# Substitutions in a minibinder against a transcriptional regulator

The target was a transcriptional regulator, possibly just one domain of it, and the binder was a 75-residue miniprotein.

Target sequence: MRLTSGDEPQDQHGLDATVANVTDSNNRQPSGTAMKPETAAKKLGIYLPAAPEDFQNNAVTHAELRELQQNPPEWLARLRREGPHPRPVVAQKLGISISALKRAELDKPLTTAEIKELLADQPEWLGAERQKLAENRNAENAE

Starting binder: DLEDYDEQELDILFESLLYDLYGGSFGSSGNRYYGSVNPYAARIAYEIYEKYKGKSKKEKIKIIKELIKELKKLQ

Predicted complex (target, then binder):
Amino acid sequence: MRLTSGDEPQDQHGLDATVANVTDSNNRQPSGTAMKPETAAKKLGIYLPAAPEDFQNNAVTHAELRELQQNPPEWLARLRREGPHPRPVVAQKLGISISALKRAELDKPLTTAEIKELLADQPEWLGAERQKLAENRNAENAE
Amino acid sequence: DLEDYDEQELDILFESLLYDLYGGSFGSSGNRYYGSVNPYAARIAYEIYEKYKGKSKKEKIKIIKELIKELKKLQ
């Protein structure tokens, strides 16, 4: 087991020395250079439970994250395009705050199609929250 | 508003906004700034990412607000 850190916050190591049994079998920095799948999903902007089971169940090294970013596989491209989306993304695509999502009891993952349907049907509460957020952001810009 | 977001939520939102602006153009298969088929868009996205990483929460929010404004111009 290796306990070194790299230069980045998530992988600050002093030395990349491999210990015999785990790196020689798996890799080297399971606790110091790998991140939890939850953290990796956040850095990819995706909703973790909708990712493939292998992604959900394994730590992700910084090299693996970089590979996913540089050569996104089809499942990642699909999640980014279609969702279901994580809360901050749902709020942004609806044009409302996270607090407004919670008030509407929509604090849950939504697909792009579901978001488009909500915007097209646009119930009164959604229109009101969208207007409120737009006004708040306009006021902030005027400062 | 964005001040109520924790930093991980801001990072999620940032990545999604970069994808919408530069990585998911409708003529492409969804490649984005690290592997985008459009090298001009990939360079712009990379420059924005470099300005964003390592910044304070306040500075991250400022960048995110700018991205939101840019995205509204496309919609």
């Amino acid at each position: 087991m290796r306990l070194t850190s790299g230069d980045e916050p998530q992988d600050q190591h002093g030395l990349d020395a491999t210990v015999a049994n785990v790196t020689d079998s798996n890799n080297r920095q399971p606790s110091g250079t790998a991140m939890k799948p939850e953290t990796a999903a956040k850095k990819l902007g995706i909703y973790l439970p909708a990712a493939p089971e292998d992604f959900q169940n394994n730590a992700v090294t910084h090299a693996e994250l970089r590979e996913l970013q540089q050569n996104p596989p089809e499942w990642l491209a699909r999640l980014r395009r279609e969702g279901p989306h994580p809360r901050p993304v749902v709020a942004q695509k609806l044009g409302i705050s996270i607090s407004a999502l919670k008030r509407a009891e929509l604090d849950k993952p939504l697909t792009t199609a579901e978001i488009k349907e909500l915007l097209a049907d646009q119930p009164e509460w959604l229109g009101a929250e969208r207007q409120k957020l737009a006004e708040n952001r306009n006021a902030e810009n005027a400062e | 508003d964005l001040e109520d977001y924790d930093e991980q939520e801001l990072d999620i939102l940032f990545e999604s906004l970069l994808y919408d602006l530069y990585g998911g153009s409708f003529g492409s298969s969804g490649n984005r700034y690290y592997g985008s088929v459009n090298p001009y868009a990939a360079r712009i996205a990379y420059e924005i990412y470099e300005k964003y990483k390592g910044k304070s929460k306040k500075e991250k929010i400022k960048i995110i607000k700018e991205l939101i404004k840019e995205l509204k111009k496309l919609q």

The site combined helical residues, including the target's basic Lys42, Lys43, Arg80, Arg87 and Arg137, with loop residues such as Gly45 and Pro86. All structures and outcomes here were computed, and none was checked by experiment.

In each round, binder substitutions were applied to the best design so far, called the reference, and compared with it.

## Round 1: E9G/I68G

Binder Glu9, in helix 1, formed a salt bridge with target Arg87 and lay against Pro88 and Ile98. Binder Ile68, in helix 3, grazed target Gln92 and Arg137. With glycine at both positions, the design ranked far worse and had no reliable binding pose. Lost contacts or weakened helices could explain this, and neither substitution could be blamed alone.

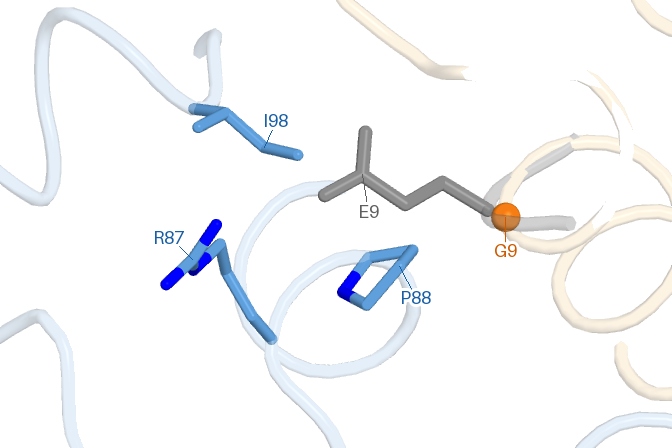
E9G overlaid on the earlier pose near target Arg87, Pro88 and Ile98, with the old side chain gray, the new one orange and target residues blue. In every panel, a dashed line is a polar contact in that particular model; the discussion ignores those that don't recur across predictions.

## Round 2: G35H

Binder Gly35, in a loop, had no lasting contact with the target. Histidine left the ranking about the same. Although the pose shifted, His35 found no steady partner either, so the reference was kept.

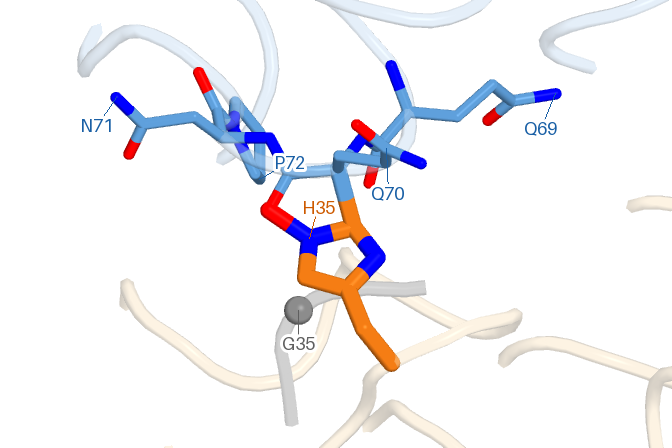
G35H near target Gln69, Gln70, Asn71 and Pro72.

## Round 3: I68D

Binder Ile68, lightly touching target Gln92 and Arg137, became aspartate. This ranked worse. Asp68 hydrogen-bonded to Gln92 and paired with Arg137, but the binder moved and its Glu15 lost a salt bridge to target Arg80. The new polar bonds may not have repaid that loss and the cost of stripping water from a charge.

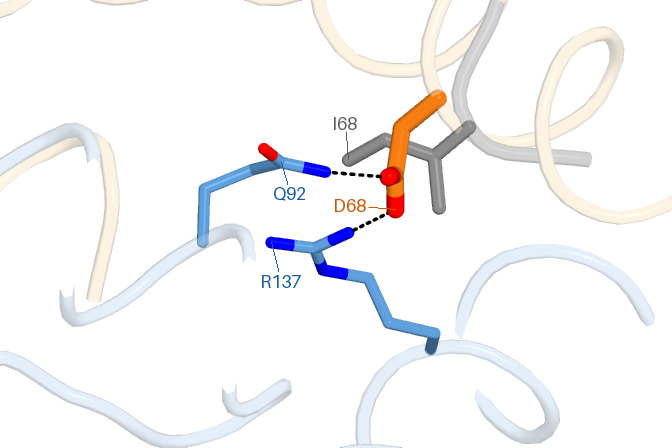
I68D with target Gln92 and Arg137.

## Round 4: L2G/Y19H

Binder Leu2, in the N-terminal loop, brushed target Arg137, while Tyr19 in helix 1 rested on target Arg80. The pair of substitutions ranked worse. Gly2 had no stable contact, and His19 still met Arg80. Both offered less packing surface, a possible cause.

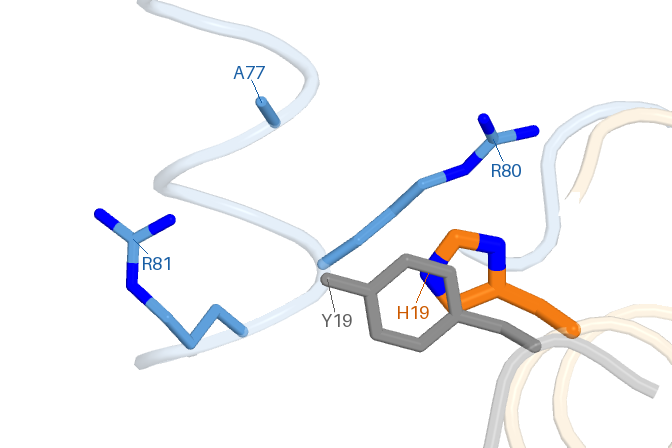
Y19H near target Ala77, Arg80 and Arg81.

## Round 5: L2F

Phenylalanine replaced binder Leu2, which only skimmed target Arg137. The design ranked better and became the reference. In a shifted pose, Phe2 packed against Arg137, probably because a flat aromatic ring suits arginine's long chain and planar charged group.

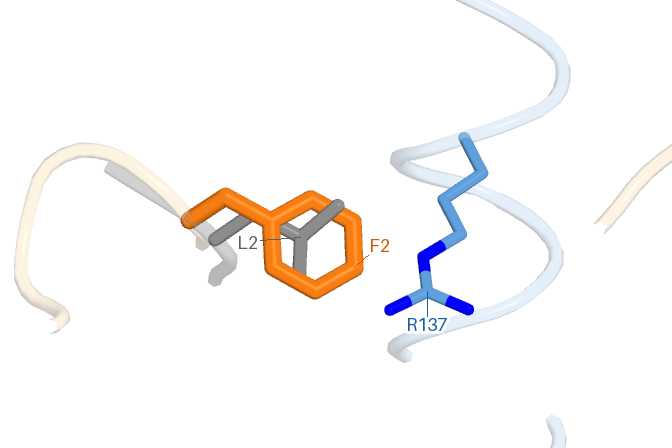
L2F beside target Arg137.

## Round 6: E9D/E15A

Binder Glu9 contacted target Arg87, Pro88 and Ile98. Binder Glu15, also in helix 1, lay against target Lys43, Leu44 and Gly45, hydrogen-bonded to Gln69 and formed a salt bridge with Arg80. Shortening both gave a design that ranked better, and both substitutions were carried forward.

Asp9 kept its predecessor's contacts and added packing against Arg87, while Ala15 retained only Lys43 and Leu44. As the pose adjusted, binder Asp6 also paired with Arg87, and binder Leu13 and Tyr46 reached target Pro88 and Arg66, respectively. Shorter side chains may have let helix 1 settle more snugly.

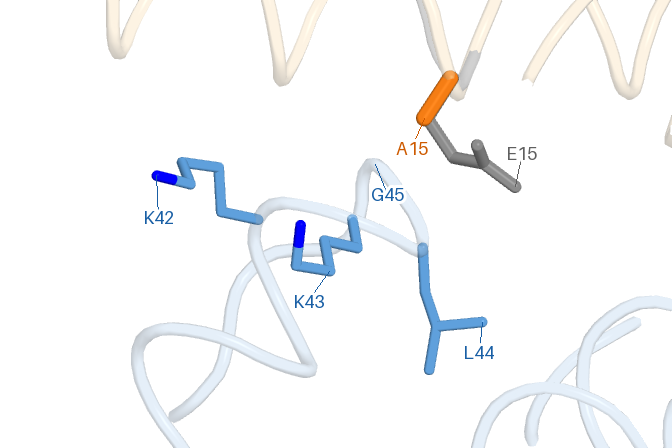
E15A near target Lys42, Lys43, Leu44 and Gly45, with the old binder overlaid on the new pose.

## Round 7: A42L/G54L

In helix 2, binder Ala42 grazed target Gln70, and Gly54 had no regular partner. Leucine at both positions ranked better, giving a new reference.

Leu42 only brushed target Gln69 and Gln70, and Leu54 made no steady contact, so direct contacts explained little. However, the pose moved: binder Tyr46 gained target His62 and Leu65, and the backbone of binder Arg43 hydrogen-bonded to Gln70. The effect may have been indirect, since leucine favors a helix more than glycine does.

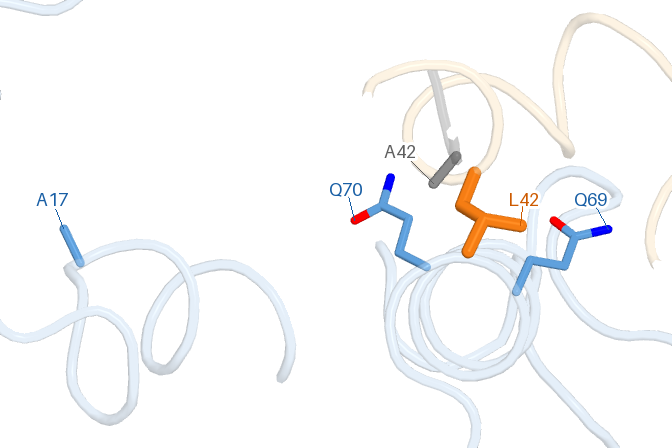
A42L near target Ala17, Gln69 and Gln70.

## Round 8: L13D

Binder Leu13, in helix 1, sat against target Pro88 and Gln92. Aspartate here ranked far worse. No dependable pose emerged, plausibly because a charge replaced a nonpolar side chain beside the proline ring.

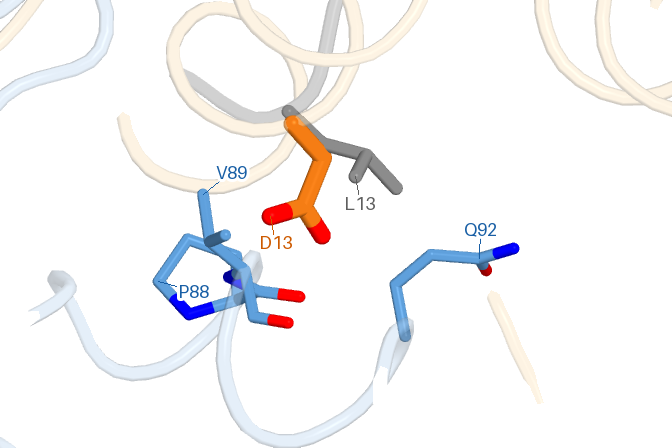
L13D overlaid on the earlier pose near target Pro88, Val89 and Gln92.

## Round 9: I12W/Y49Q

Binder Ile12, in helix 1, nestled among target Lys42, Gly45, Pro86 and Pro88, and binder Tyr49, in helix 2, leaned on target Lys43. The variant ranked worse.

Trp12 kept those partners and added target Ile46, while Gln49 hydrogen-bonded to Gln69 and the Lys43 backbone. Yet binder Asp6 lost its salt bridge to target Arg87, and Asp9 its packing there. The bulky ring may have disturbed this neighboring patch, although Y49Q could also have contributed.

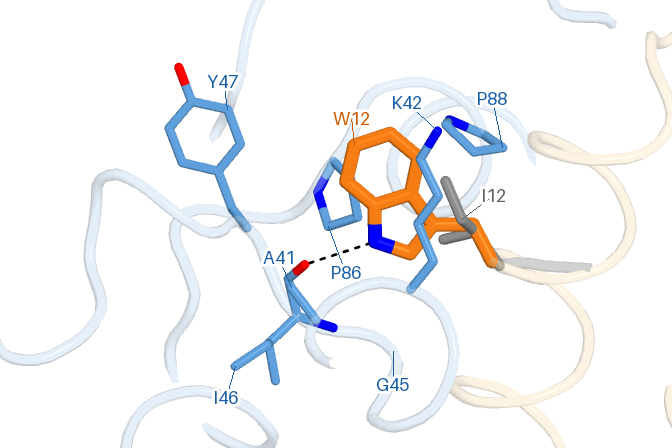
I12W among target Lys42, Gly45, Ile46, Pro86 and Pro88.

## Round 10: D9E

Binder Asp9, paired with target Arg87 and packed against it, Pro88 and Ile98, reverted to glutamate. The result ranked far worse. In an altered pose, Glu9 kept Pro88 and Ile98 but lost Arg87. Glutamate had made that salt bridge in the starting design, so its extra methylene apparently became a poor fit once the interface had rearranged.

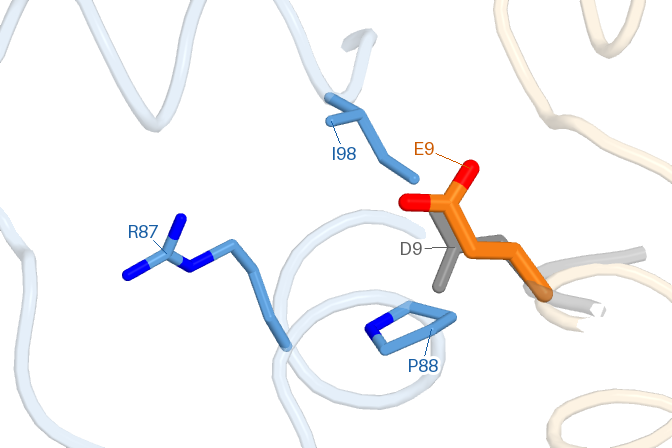
D9E with target Arg87, Pro88 and Ile98.

## Round 11: D20E/S28N

Binder Asp20, in helix 1, lightly touched target Lys93, and loop residue Ser28 had no steady partner. These conservative substitutions ranked far worse. Glu20 still grazed Lys93, and Asn28 remained unengaged. Binder Tyr5 and Arg43 lost hydrogen bonds to target Ile98 and Gln70, respectively, but the contacts did not explain so large a drop.

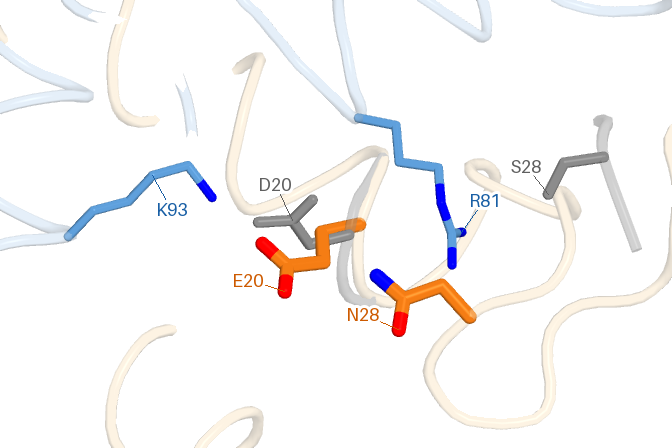
D20E/S28N with target Arg81 and Lys93.

## Round 12: I12T/L42A

Binder Ile12 packed among target Lys42, Gly45, Pro86 and Pro88, while binder Leu42 skimmed Gln69 and Gln70. With both made smaller, the design ranked worse.

Thr12 hydrogen-bonded to the target Lys42 backbone and kept the other three partners, and Ala42 met target Pro72. The pose shifted, and binder Asp6 lost Arg87. Threonine may have been too polar beside the prolines, but its effect was not isolated.

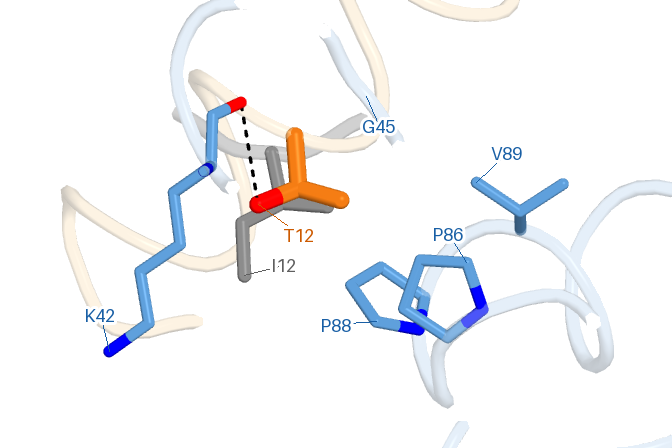
I12T among target Lys42, Gly45, Pro86 and Pro88.

## Round 13: Y5F/I68V

Binder Tyr5, in the N-terminal loop, packed against target Ile98 and hydrogen-bonded to its backbone. Binder Ile68 rested on target Gln92. The ranking was essentially unchanged, and the reference stayed.

Phe5 lost the hydrogen bond but touched both Ile98 and Pro88, while Val68 only grazed Gln92. In the shifted pose, binder Asp4 bonded to the backbone of target Ile98 and Ser99, perhaps compensating.

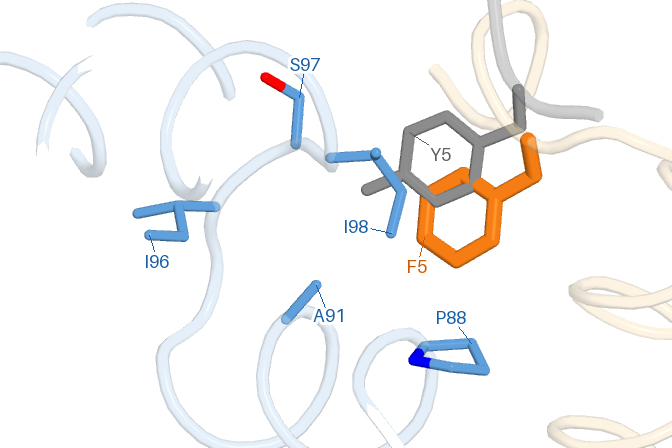
Y5F near target Pro88, Ala91 and Ile98.

## Round 14: A15P/I68M

Binder Ala15 lay against target Lys43 and Leu44, and binder Ile68 against Gln92. Proline and methionine together ranked far worse. Both kept those partners, but the pose changed, and binder Asp6 lost its salt bridge and Asp9 its packing with target Arg87. Proline lacks a backbone hydrogen-bond donor and may have distorted helix 1, though methionine was not ruled out.

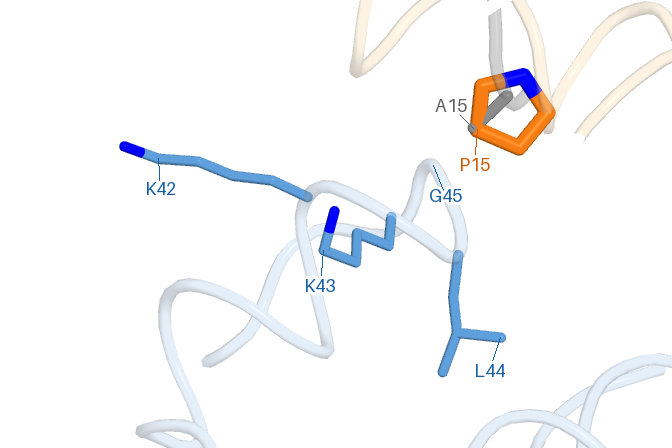
A15P near target Lys42, Lys43, Leu44 and Gly45.

## Round 15: D9E/L42A

Binder Asp9 engaged target Arg87, Pro88 and Ile98, and binder Leu42 brushed Gln69 and Gln70. Restoring both starting residues ranked far worse. Ala42 packed against Gln70, while Glu9 again missed Arg87 in a shifted pose, as did binder Asp6. D9E alone had caused a large drop, so it probably sufficed here.

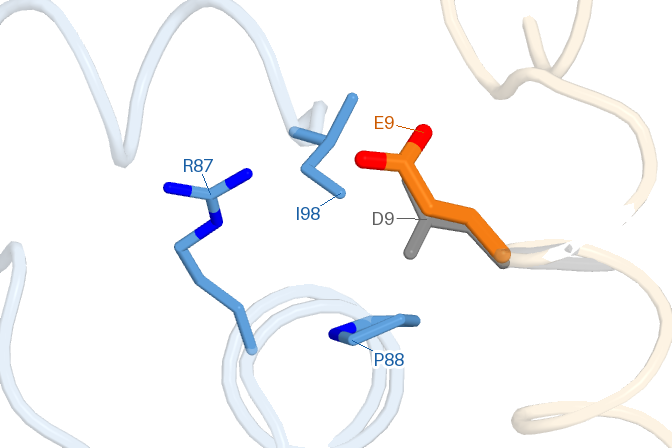
D9E beside target Arg87, Pro88 and Ile98.

## Round 16: Y19E/E47G

Binder Tyr19 lay against target Leu44, Gln69 and Arg80 and hydrogen-bonded to Gln69. Binder Glu47, in helix 2, formed a salt bridge with target Arg66. This variant ranked worse. The pose moved, Glu19 kept only packing against Arg80, and Gly47 had no stable partner. Losing either the ring or the salt bridge could have been responsible.

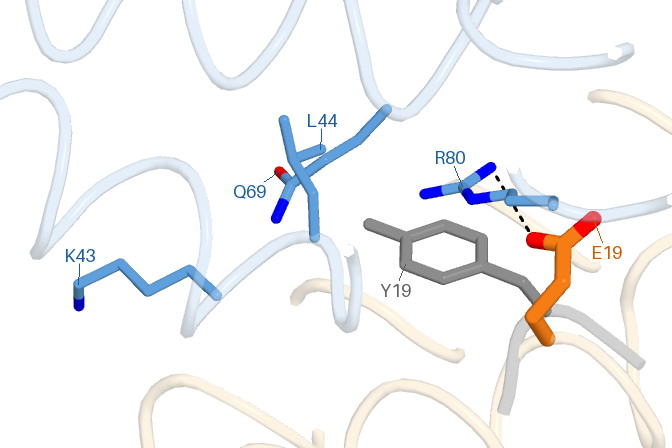
Y19E near target Lys43, Leu44, Gln69 and Arg80.

## The final design

The best design came from round 7 and carried L2F/E9D/E15A/A42L/G54L. It ranked far better than the start, with a confidently predicted interface.

Final binder: DFEDYDEQDLDILFASLLYDLYGGSFGSSGNRYYGSVNPYALRIAYEIYEKYKLKSKKEKIKIIKELIKELKKLQ

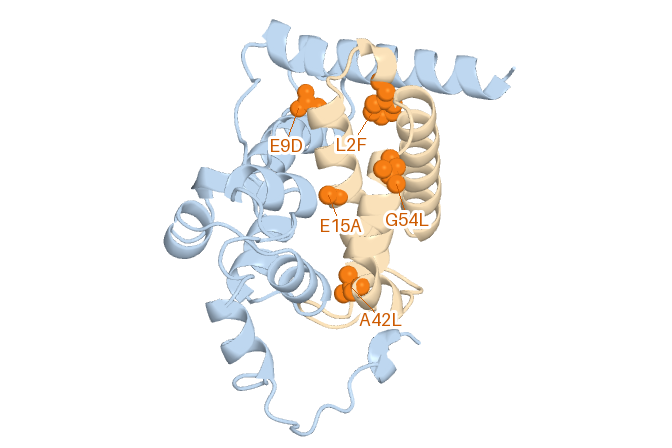
The final complex, with the target pale blue, the binder pale orange and side chains differing from the start as orange spheres.

## What the predictions favor

The clearest preferences lay in binder helix 1 and the loop before it. The predictions favored a short acidic side chain at position 9, joining Asp6 at target Arg87; leucine at 13 against target Pro88 and Gln92; and an aromatic ring at 2 against target Arg137.

Paired substitutions gave weaker support for a medium-sized hydrophobe at binder position 12, beside the target's prolines, alanine at 15 and tyrosine at 19. Helix 2 extended the modeled interface, with binder Tyr46 against target His62, Leu65 and Arg66, and Glu47 paired with Arg66. Leucines at binder positions 42 and 54 helped as a pair, perhaps indirectly.

The predictions argued against aspartate at binder positions 13 and 68, against lengthening Asp9 in this pose and, less certainly, against introducing glycine or proline into the helices. New polar bonds were no guarantee of a better ranking when established contacts were lost elsewhere.